The target is the SMP-30/Gluconolactonase/LRE-like region domain-containing protein of Mycolicibacterium iranicum.

Target sequence, possibly one domain of the protein: MIVESPGAHFDAAAIYDGKLYANNQHDDNVSVFDLAAETELDPIVDDAFSFPHGVDVSPNGILAVTNYGTSTVVLRDLP

Starting nanobody (VHH), numbered sequentially along the chain: DVQLVESGGGSVQAGGSLRLSCAASGRISSLDLVAWFRQAPGKEREFVVAILVRGGKSSYADSVKGRFTISVDNAKDTVYLQMNSLKPEDTAVYYCAAISEIDEGSLLYQYWGLGTQVTVSS

In silico complex, binder last:
């Protein structure tokens, strides 16, 4: 789901349920890491990502990714 | 560049509490992530807890959740680990580790302390 959200600013990384989510501006995706296993997991990809700048996760597991070039926020349910 | 020094370890009876400190030689705010690990004799190192220095969000290993609390004191450039309701199974050397910048999709701890011993007697 894509939401217009002018002026939204998130940090470059977020923690949820033992995982770290970090923007990977190089590949236009979100890198995912398992903190306990110290391993990288499959990244989150979305065609709506466009120069992602910030990431956050809600208490109920909704990932929000801000896209600098489009002034949008992409929302994804985490598994 | 950054040196991490743990302190506050010691011996305590089961059910007791200890507070560990991880003091950074530079500004703690220059780090993105700080974590505690522990290693008991004959076992592999295991994750205990991590905190994002900015924002203060944290994630705990299941074995310590509800008993341990991590916090950041930016004024003292120190991360604390408050350990309550200690069990003999918590006996280990505790290490502080940090990542200065998470960018570029790598979770590689760049800085490690030398560790502090925690011993919990039954």
């Amino acid at each position: 789901m894509i939401v217009e959200s002018p002026g939204a600013h998130f940090d470059a990384a977020a923690i949820y349920d033992g995982k770290l989510y970090a923007n990977n501006q190089h590949d236009d995706n979100v890198s995912v890491f398992d903190l306990a296993a110290e391993t990288e997991l499959d990244p989150i990809v979305d065609d709506a990502f466009s120069f992602p700048h910030g990431v956050d996760v809600s208490p109920n597991g909704i990932l929000a990714v801000t896209n600098y070039g489009t002034s949008t926020v992409v929302l994804r349910d985490l598994p | 560049d950054v040196q991490l020094v743990e302190s506050g370890g010691g011996s305590v009876q089961a059910g007791g509490s200890l507070r560990l400190s991880c003091a950074a030689s530079g500004r703690i705010s220059s780090l993105d992530l700080v974590a505690w690990f522990r290693q008991a004799p004959g076992k592999e190192r295991e994750f205990v807890v991590a905190i994002l220095v900015r924002g203060g969000k944290s994630s705990y290993a299941d074995s310590v959740k509800g008993r341990f609390t991590i916090s950041v004191d930016n004024a003292k450039d120190t991360v604390y680990l408050q350990m309550n309701s200690l069990k003999p199974e918590d006996t280990a050397v505790y290490y502080c580790a940090a990542i200065s910048e998470i960018d570029e999709g790598s979770l590689l701890y760049q800085y490690w302390g030398l560790g502090t011993q925690v011993t919990v007697s039954s």

All structures and binding changes described here are computational predictions, and none has been confirmed by measurement.

What does L52→F/S59→K/I102→L/G105→F do to the starting binder, the first reference?

Result: Predicted affinity decreases sharply. In the reference, CDR2 residue L52 rests on target A13, A14 and I15, and binder S59 hydrogen-bonds to the target's G18 backbone. In CDR3, I102 meets target L20 and G105 grazes target E40. The variant cannot be placed reliably, so the cause is unclear.

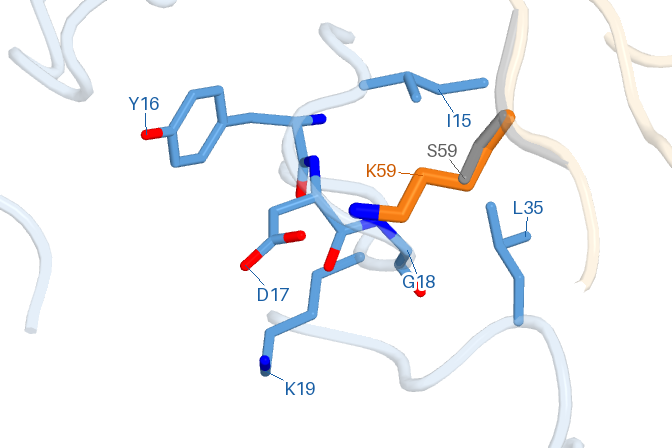
S59→K laid onto the reference pose near target I15, D17 and G18, with the old side chain gray, the new one orange and target residues blue. The close-ups each come from a single predicted structure, whose polar contacts are dashed; the description keeps to bonds found in a majority of the models.

How does the binder fare with S59→R/G105→N/L107→V?

Result: It scores far below the reference, with no dependable pose. Arginine replaces the small serine that bonds to target G18, and valine shortens the CDR3 leucine lying on target F33. Either could spoil the fit, but neither is tested alone.

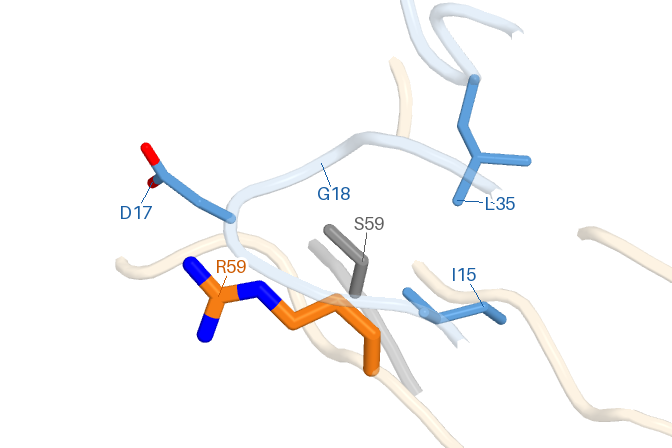
S59→R beside target I15, D17, G18 and L35.

What is the effect of A50→W/L52→N/L107→I?

Result: The combination is computed to be strongly unfavorable. No reliable complex emerges, so explanations rest on the old contacts. Tryptophan may crowd target L35, which CDR2 residue A50 touches, while polar asparagine may suit target A13, A14 and I15 poorly. Isoleucine also reshapes the side chain facing target F33.

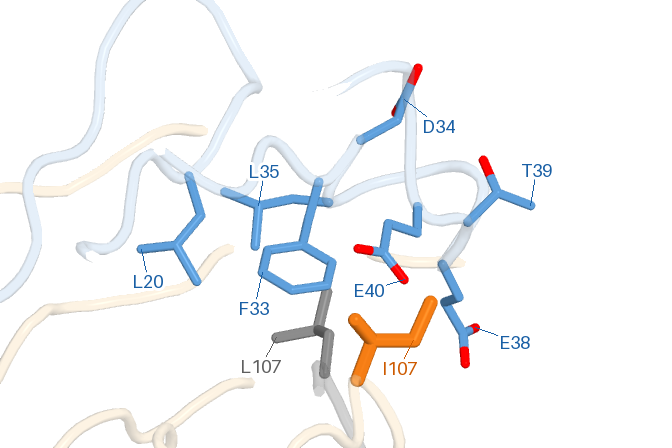
L107→I laid onto the reference pose near target L20, F33, L35 and E38.

What happens with G105→S alone?

Result: Predicted affinity is essentially unchanged, and the starting design remains the reference. Glycine only brushes target E40, and serine finds no lasting partner. Binder E104 gains a hydrogen bond to target N24 but approaches the like-charged target D27, effects that may offset each other.

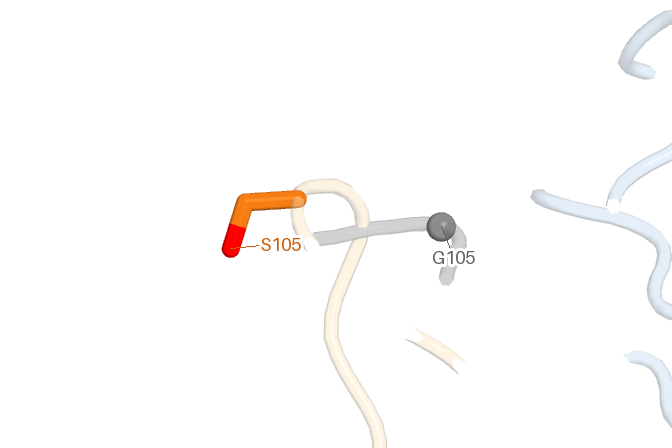
G105→S with the old binder laid onto the new pose and no target residue near enough to draw.

How does K57→G, in CDR2, compare with the reference?

Result: Predicted affinity increases, and this variant becomes the reference. Lysine makes only marginal contact with target I15, D56 and V57. With glycine there, neighboring binder G56 forms a backbone-to-backbone hydrogen bond with target I15 and binder L52 reaches target L20, although the S59 bond to target G18 is lost. Glycine's flexibility plausibly lets the loop settle against the target strand.

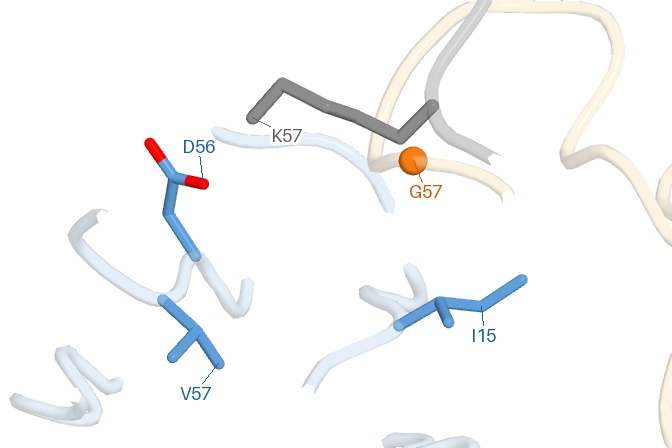
K57→G near target I15, D56 and V57.

What follows from L52→Y/G55→Y/E104→R?

Result: The variant scores far below the reference. Both tyrosines contact target D11, and binder R54 and R104 form salt bridges with target D11 and D27, respectively. However, position 52 gives up target A14 and L20, and binder G56 loses its bond to target I15. The added polar contacts apparently cannot replace that close fit.

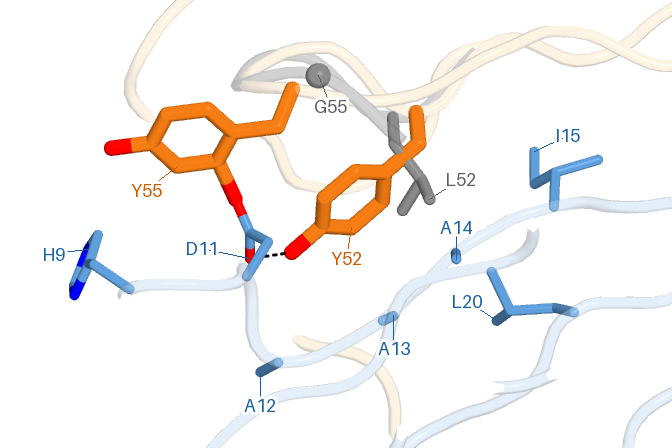
L52→Y/G55→Y near target D11, A13, A14, I15 and L20.

How does the CDR3 variant E104→P/L107→F/L108→R score?

Result: It scores above the reference, and all three mutations are carried forward. F107 keeps leucine's contacts with target F33 and L35 and extends to E38, as a broad aromatic ring can. P104 and R108 touch the target only lightly. Elsewhere, CDR1 residue L33 gains target L20 and L35, and the binder's G56 backbone bonds to target D11. This variant does not separate the three contributions.

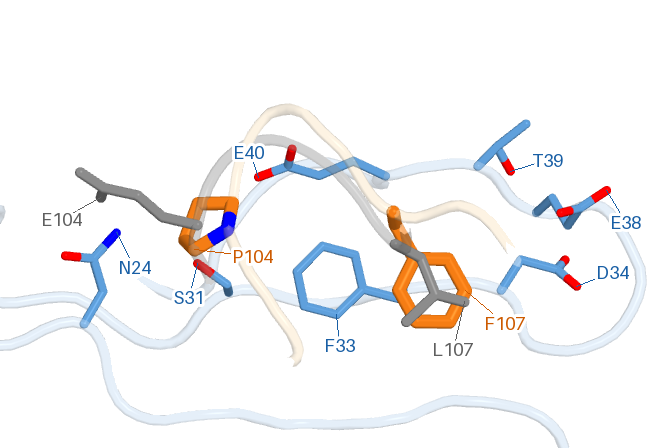
E104→P/L107→F with target N24, S31, F33 and E38.

What does L33→Y/G55→S/G56→A/F107→L do?

Result: Predicted affinity decreases. Binder Y33 keeps leucine's partners, and S55 stays peripheral. A56, however, lacks glycine's backbone bonds to target D11 and I15, and L107 holds target F33 but not L35 or E38. Either loss could account for the decline.

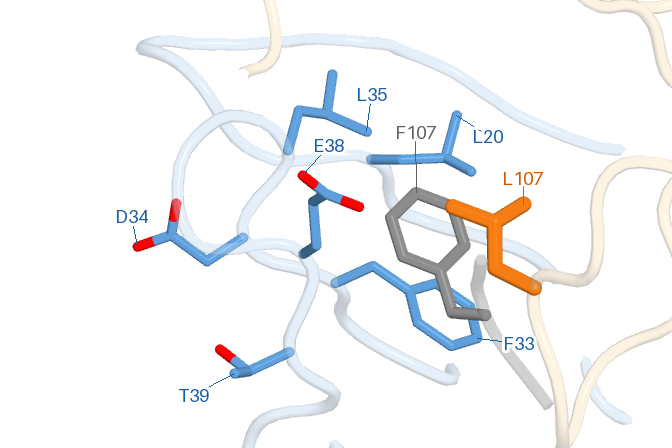
F107→L among target L20, F33, L35 and E38.

What is the outcome of P104→G by itself?

Result: The mutation is computed to be unfavorable. Neither residue makes much direct contact, but the binder's G105 backbone loses a hydrogen bond to target E40, and binder L33 leaves target L20. Proline restricts backbone motion, so it probably helps by holding CDR3 in shape.

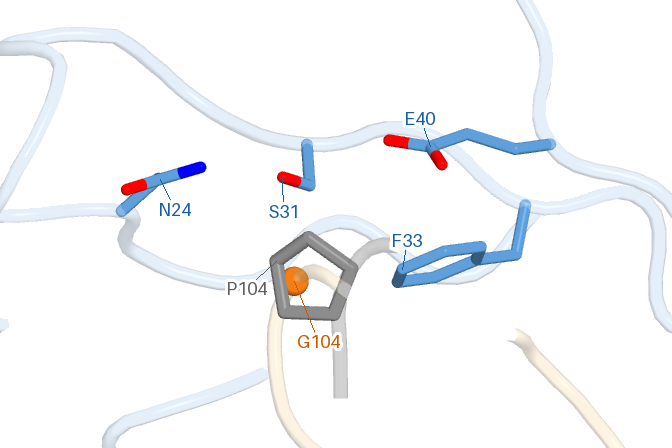
P104→G near target N24, S31, F33 and E40.

Where does A50→I/S58→K/G105→V stand against the reference?

Result: It scores below it. I50 still meets target L35, and K58, like serine, only skims target I15. V105 lacks the backbone bond to target E40, while binder L33 loses target L20 and L35 and binder L52 loses target A13. The branched side chains may displace the loops.

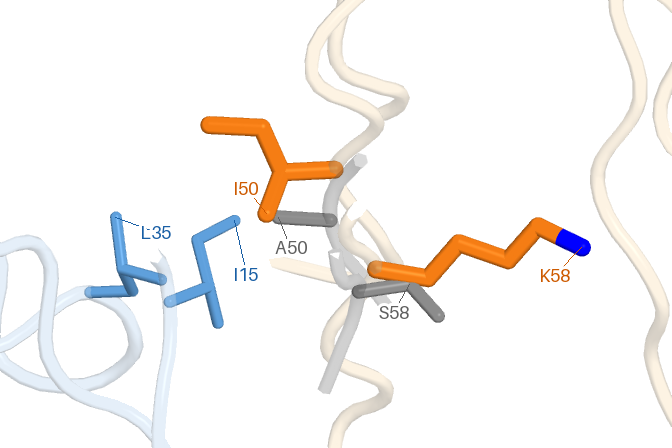
A50→I/S58→K beside target I15 and L35.

How does predicted affinity respond to L52→F/D103→N/F107→M?

Result: Predicted affinity decreases steeply. Like tyrosine earlier, F52 trades target A14 and L20 for D11, and binder G56 loses its backbone bonding, suggesting that a ring fits badly here. M107 touches target L20 and F33 but gives up L35 and E38. N103 has no stable contact.

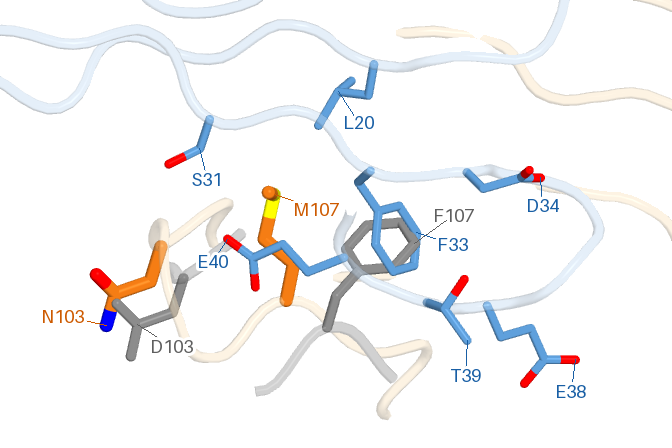
D103→N/F107→M near target L20, S31, F33 and E38.

What comes of A50→W/I102→V/G105→R/R108→W?

Result: The set is computed to be highly unfavorable, and the variant has no trustworthy pose. Tryptophan at 50 may again be too large beside target L35, and valine trims a side chain that lies against target L20 and F33. With four mutations together, the cause remains uncertain.

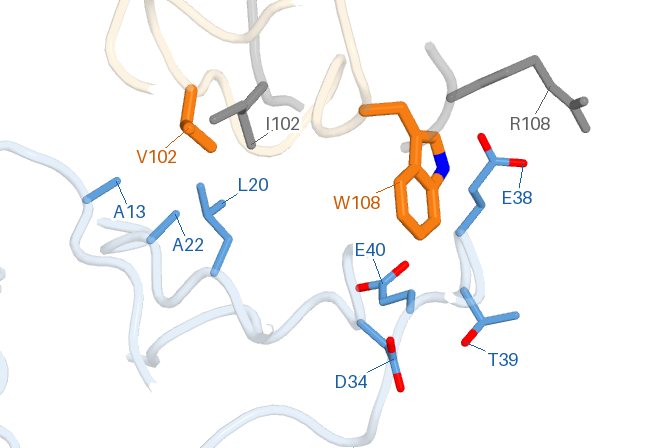
I102→V/R108→W with target A13, L20, A22 and E38.

How does I99→V/S100→L/D103→S/G105→Y, all in CDR3, fare?

Result: It is computed to be favorable and becomes the reference. Y105 lies against target N24, whereas glycine bonds to target E40. Binder P104 now also meets N24 and makes a backbone hydrogen bond to target S31, and binder I102 reaches target A13. Binder L33 loses its packing, and G56 its bond to target D11. V99 and L100 stay clear of the target and S103 nearly so, so any help from them is probably indirect.

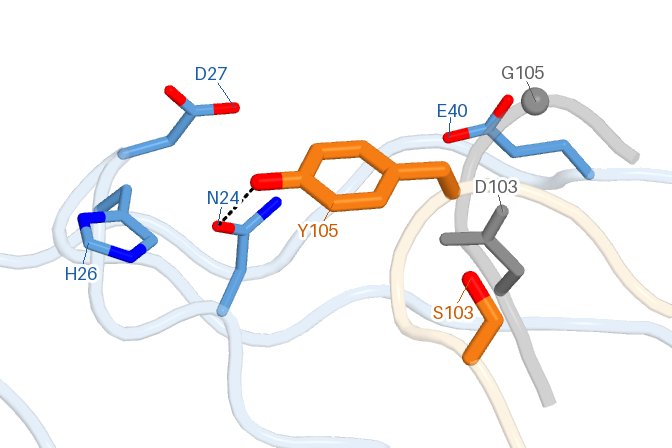
D103→S/G105→Y near target N24, H26, D27 and E40.

What is the effect of G57→R/P104→L/Y109→I?

Result: The variant scores far below the reference. In the reference, CDR3 residue Y109 both rests on and hydrogen-bonds to target L35 and E38. Neither I109 nor L104 keeps a lasting contact. R57 forms a salt bridge with target D56 and bonds to the target's V57 backbone, but the binder moves and its G56 loses the bond to target I15. Losses in both loops probably outweigh arginine's gains.

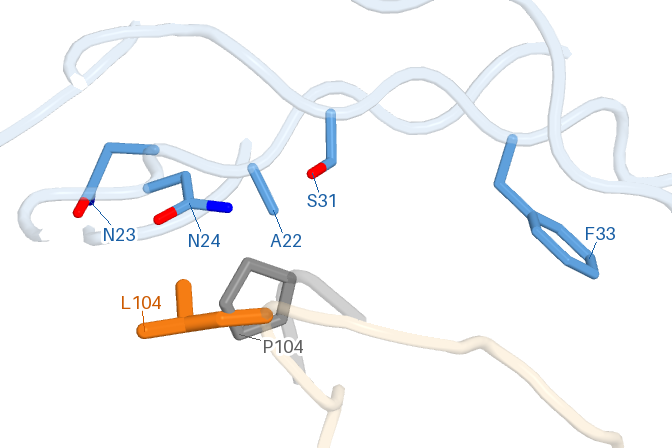
P104→L near target A22, N23, N24, S31 and F33.

What does Y105→H do on its own?

Result: It scores about level with the reference, which keeps tyrosine. Histidine merely grazes target N24, F33 and E40, suggesting that tyrosine's closer packing on N24 is not essential.

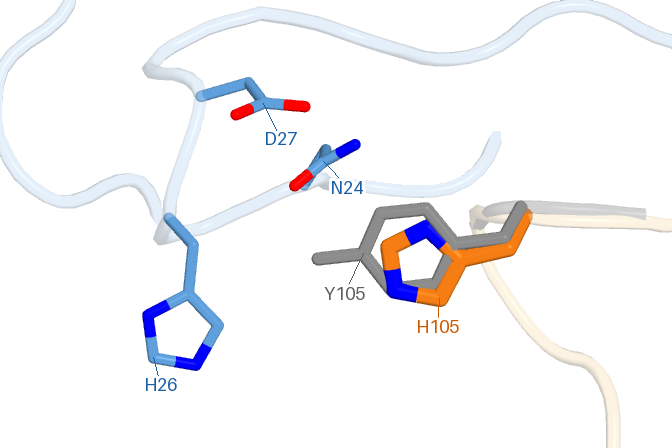
Y105→H near target N24, H26 and D27.

How does R54→A, in CDR2, compare?

Result: The mutation is computed to be roughly neutral and is not carried forward. Both arginine and alanine only brush target D11, so the positive charge seems to contribute little. Binder L52 picks up target L20 without evident benefit.

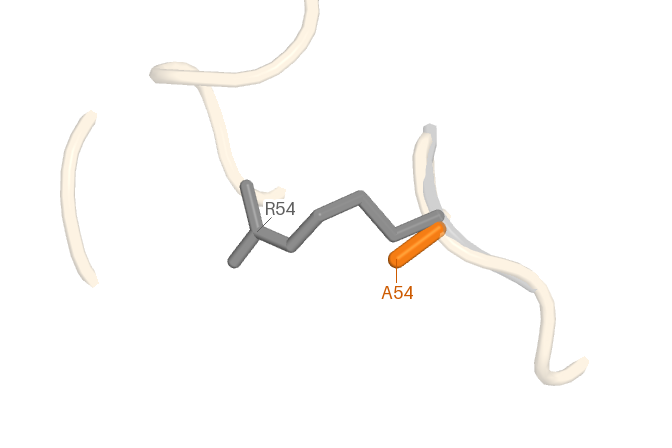
R54→A, with no target residue near enough to draw.

What happens with P104→R/Y105→S/F107→L?

Result: Predicted affinity decreases. R104 keeps proline's contacts with target N24 and S31 and adds a salt bridge to target D27. S105, however, loses target N24, and L107 loses target L35. Reduced packing and a looser loop may cost more than the salt bridge provides.

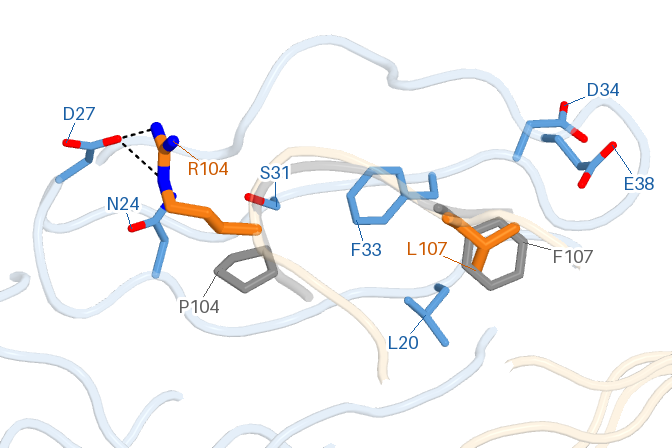
P104→R/F107→L with target L20, N24, D27, S31, F33 and E38.

The best design carries K57→G/I99→V/S100→L/D103→S/E104→P/G105→Y/L107→F/L108→R. It scores far above the start, and its interface is predicted with confidence.

Final sequence: DVQLVESGGGSVQAGGSLRLSCAASGRISSLDLVAWFRQAPGKEREFVVAILVRGGGSSYADSVKGRFTISVDNAKDTVYLQMNSLKPEDTAVYYCAAVLEISPYSFRYQYWGLGTQVTVSS

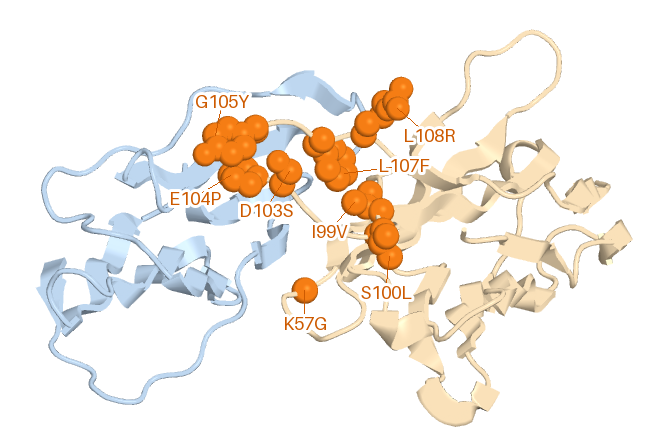
The final complex, with the target pale blue, the binder pale orange and side chains that differ from the start as orange spheres.

The predictions favor a binder that covers target A13, I15, L20, F33 and L35 with well-fitted nonpolar side chains, supported by backbone hydrogen bonds. In CDR2, that means a small alanine at 50, leucine at 52, and glycines at 56 and 57, which appear to let the loop pair with target I15. Binder S59 bonds to target G18, and framework residue F47 covers target L35 and A36. In CDR3, the favored arrangement has I102 on target A13 and L20, a rigid proline at 104 by target N24 and S31, and aromatic F107 and Y109 around target L35 and E38. Tyrosine and histidine serve about equally at 105, and position 54 needs no charge.

The predictions disfavor glycine at 104. Although seen only in combined mutations, larger residues at 50, aromatic or polar ones at 52, long basic ones at 59 and loss of the ring at 107 or 109 also score poorly. New salt bridges do not appear to compensate for lost packing or backbone bonds.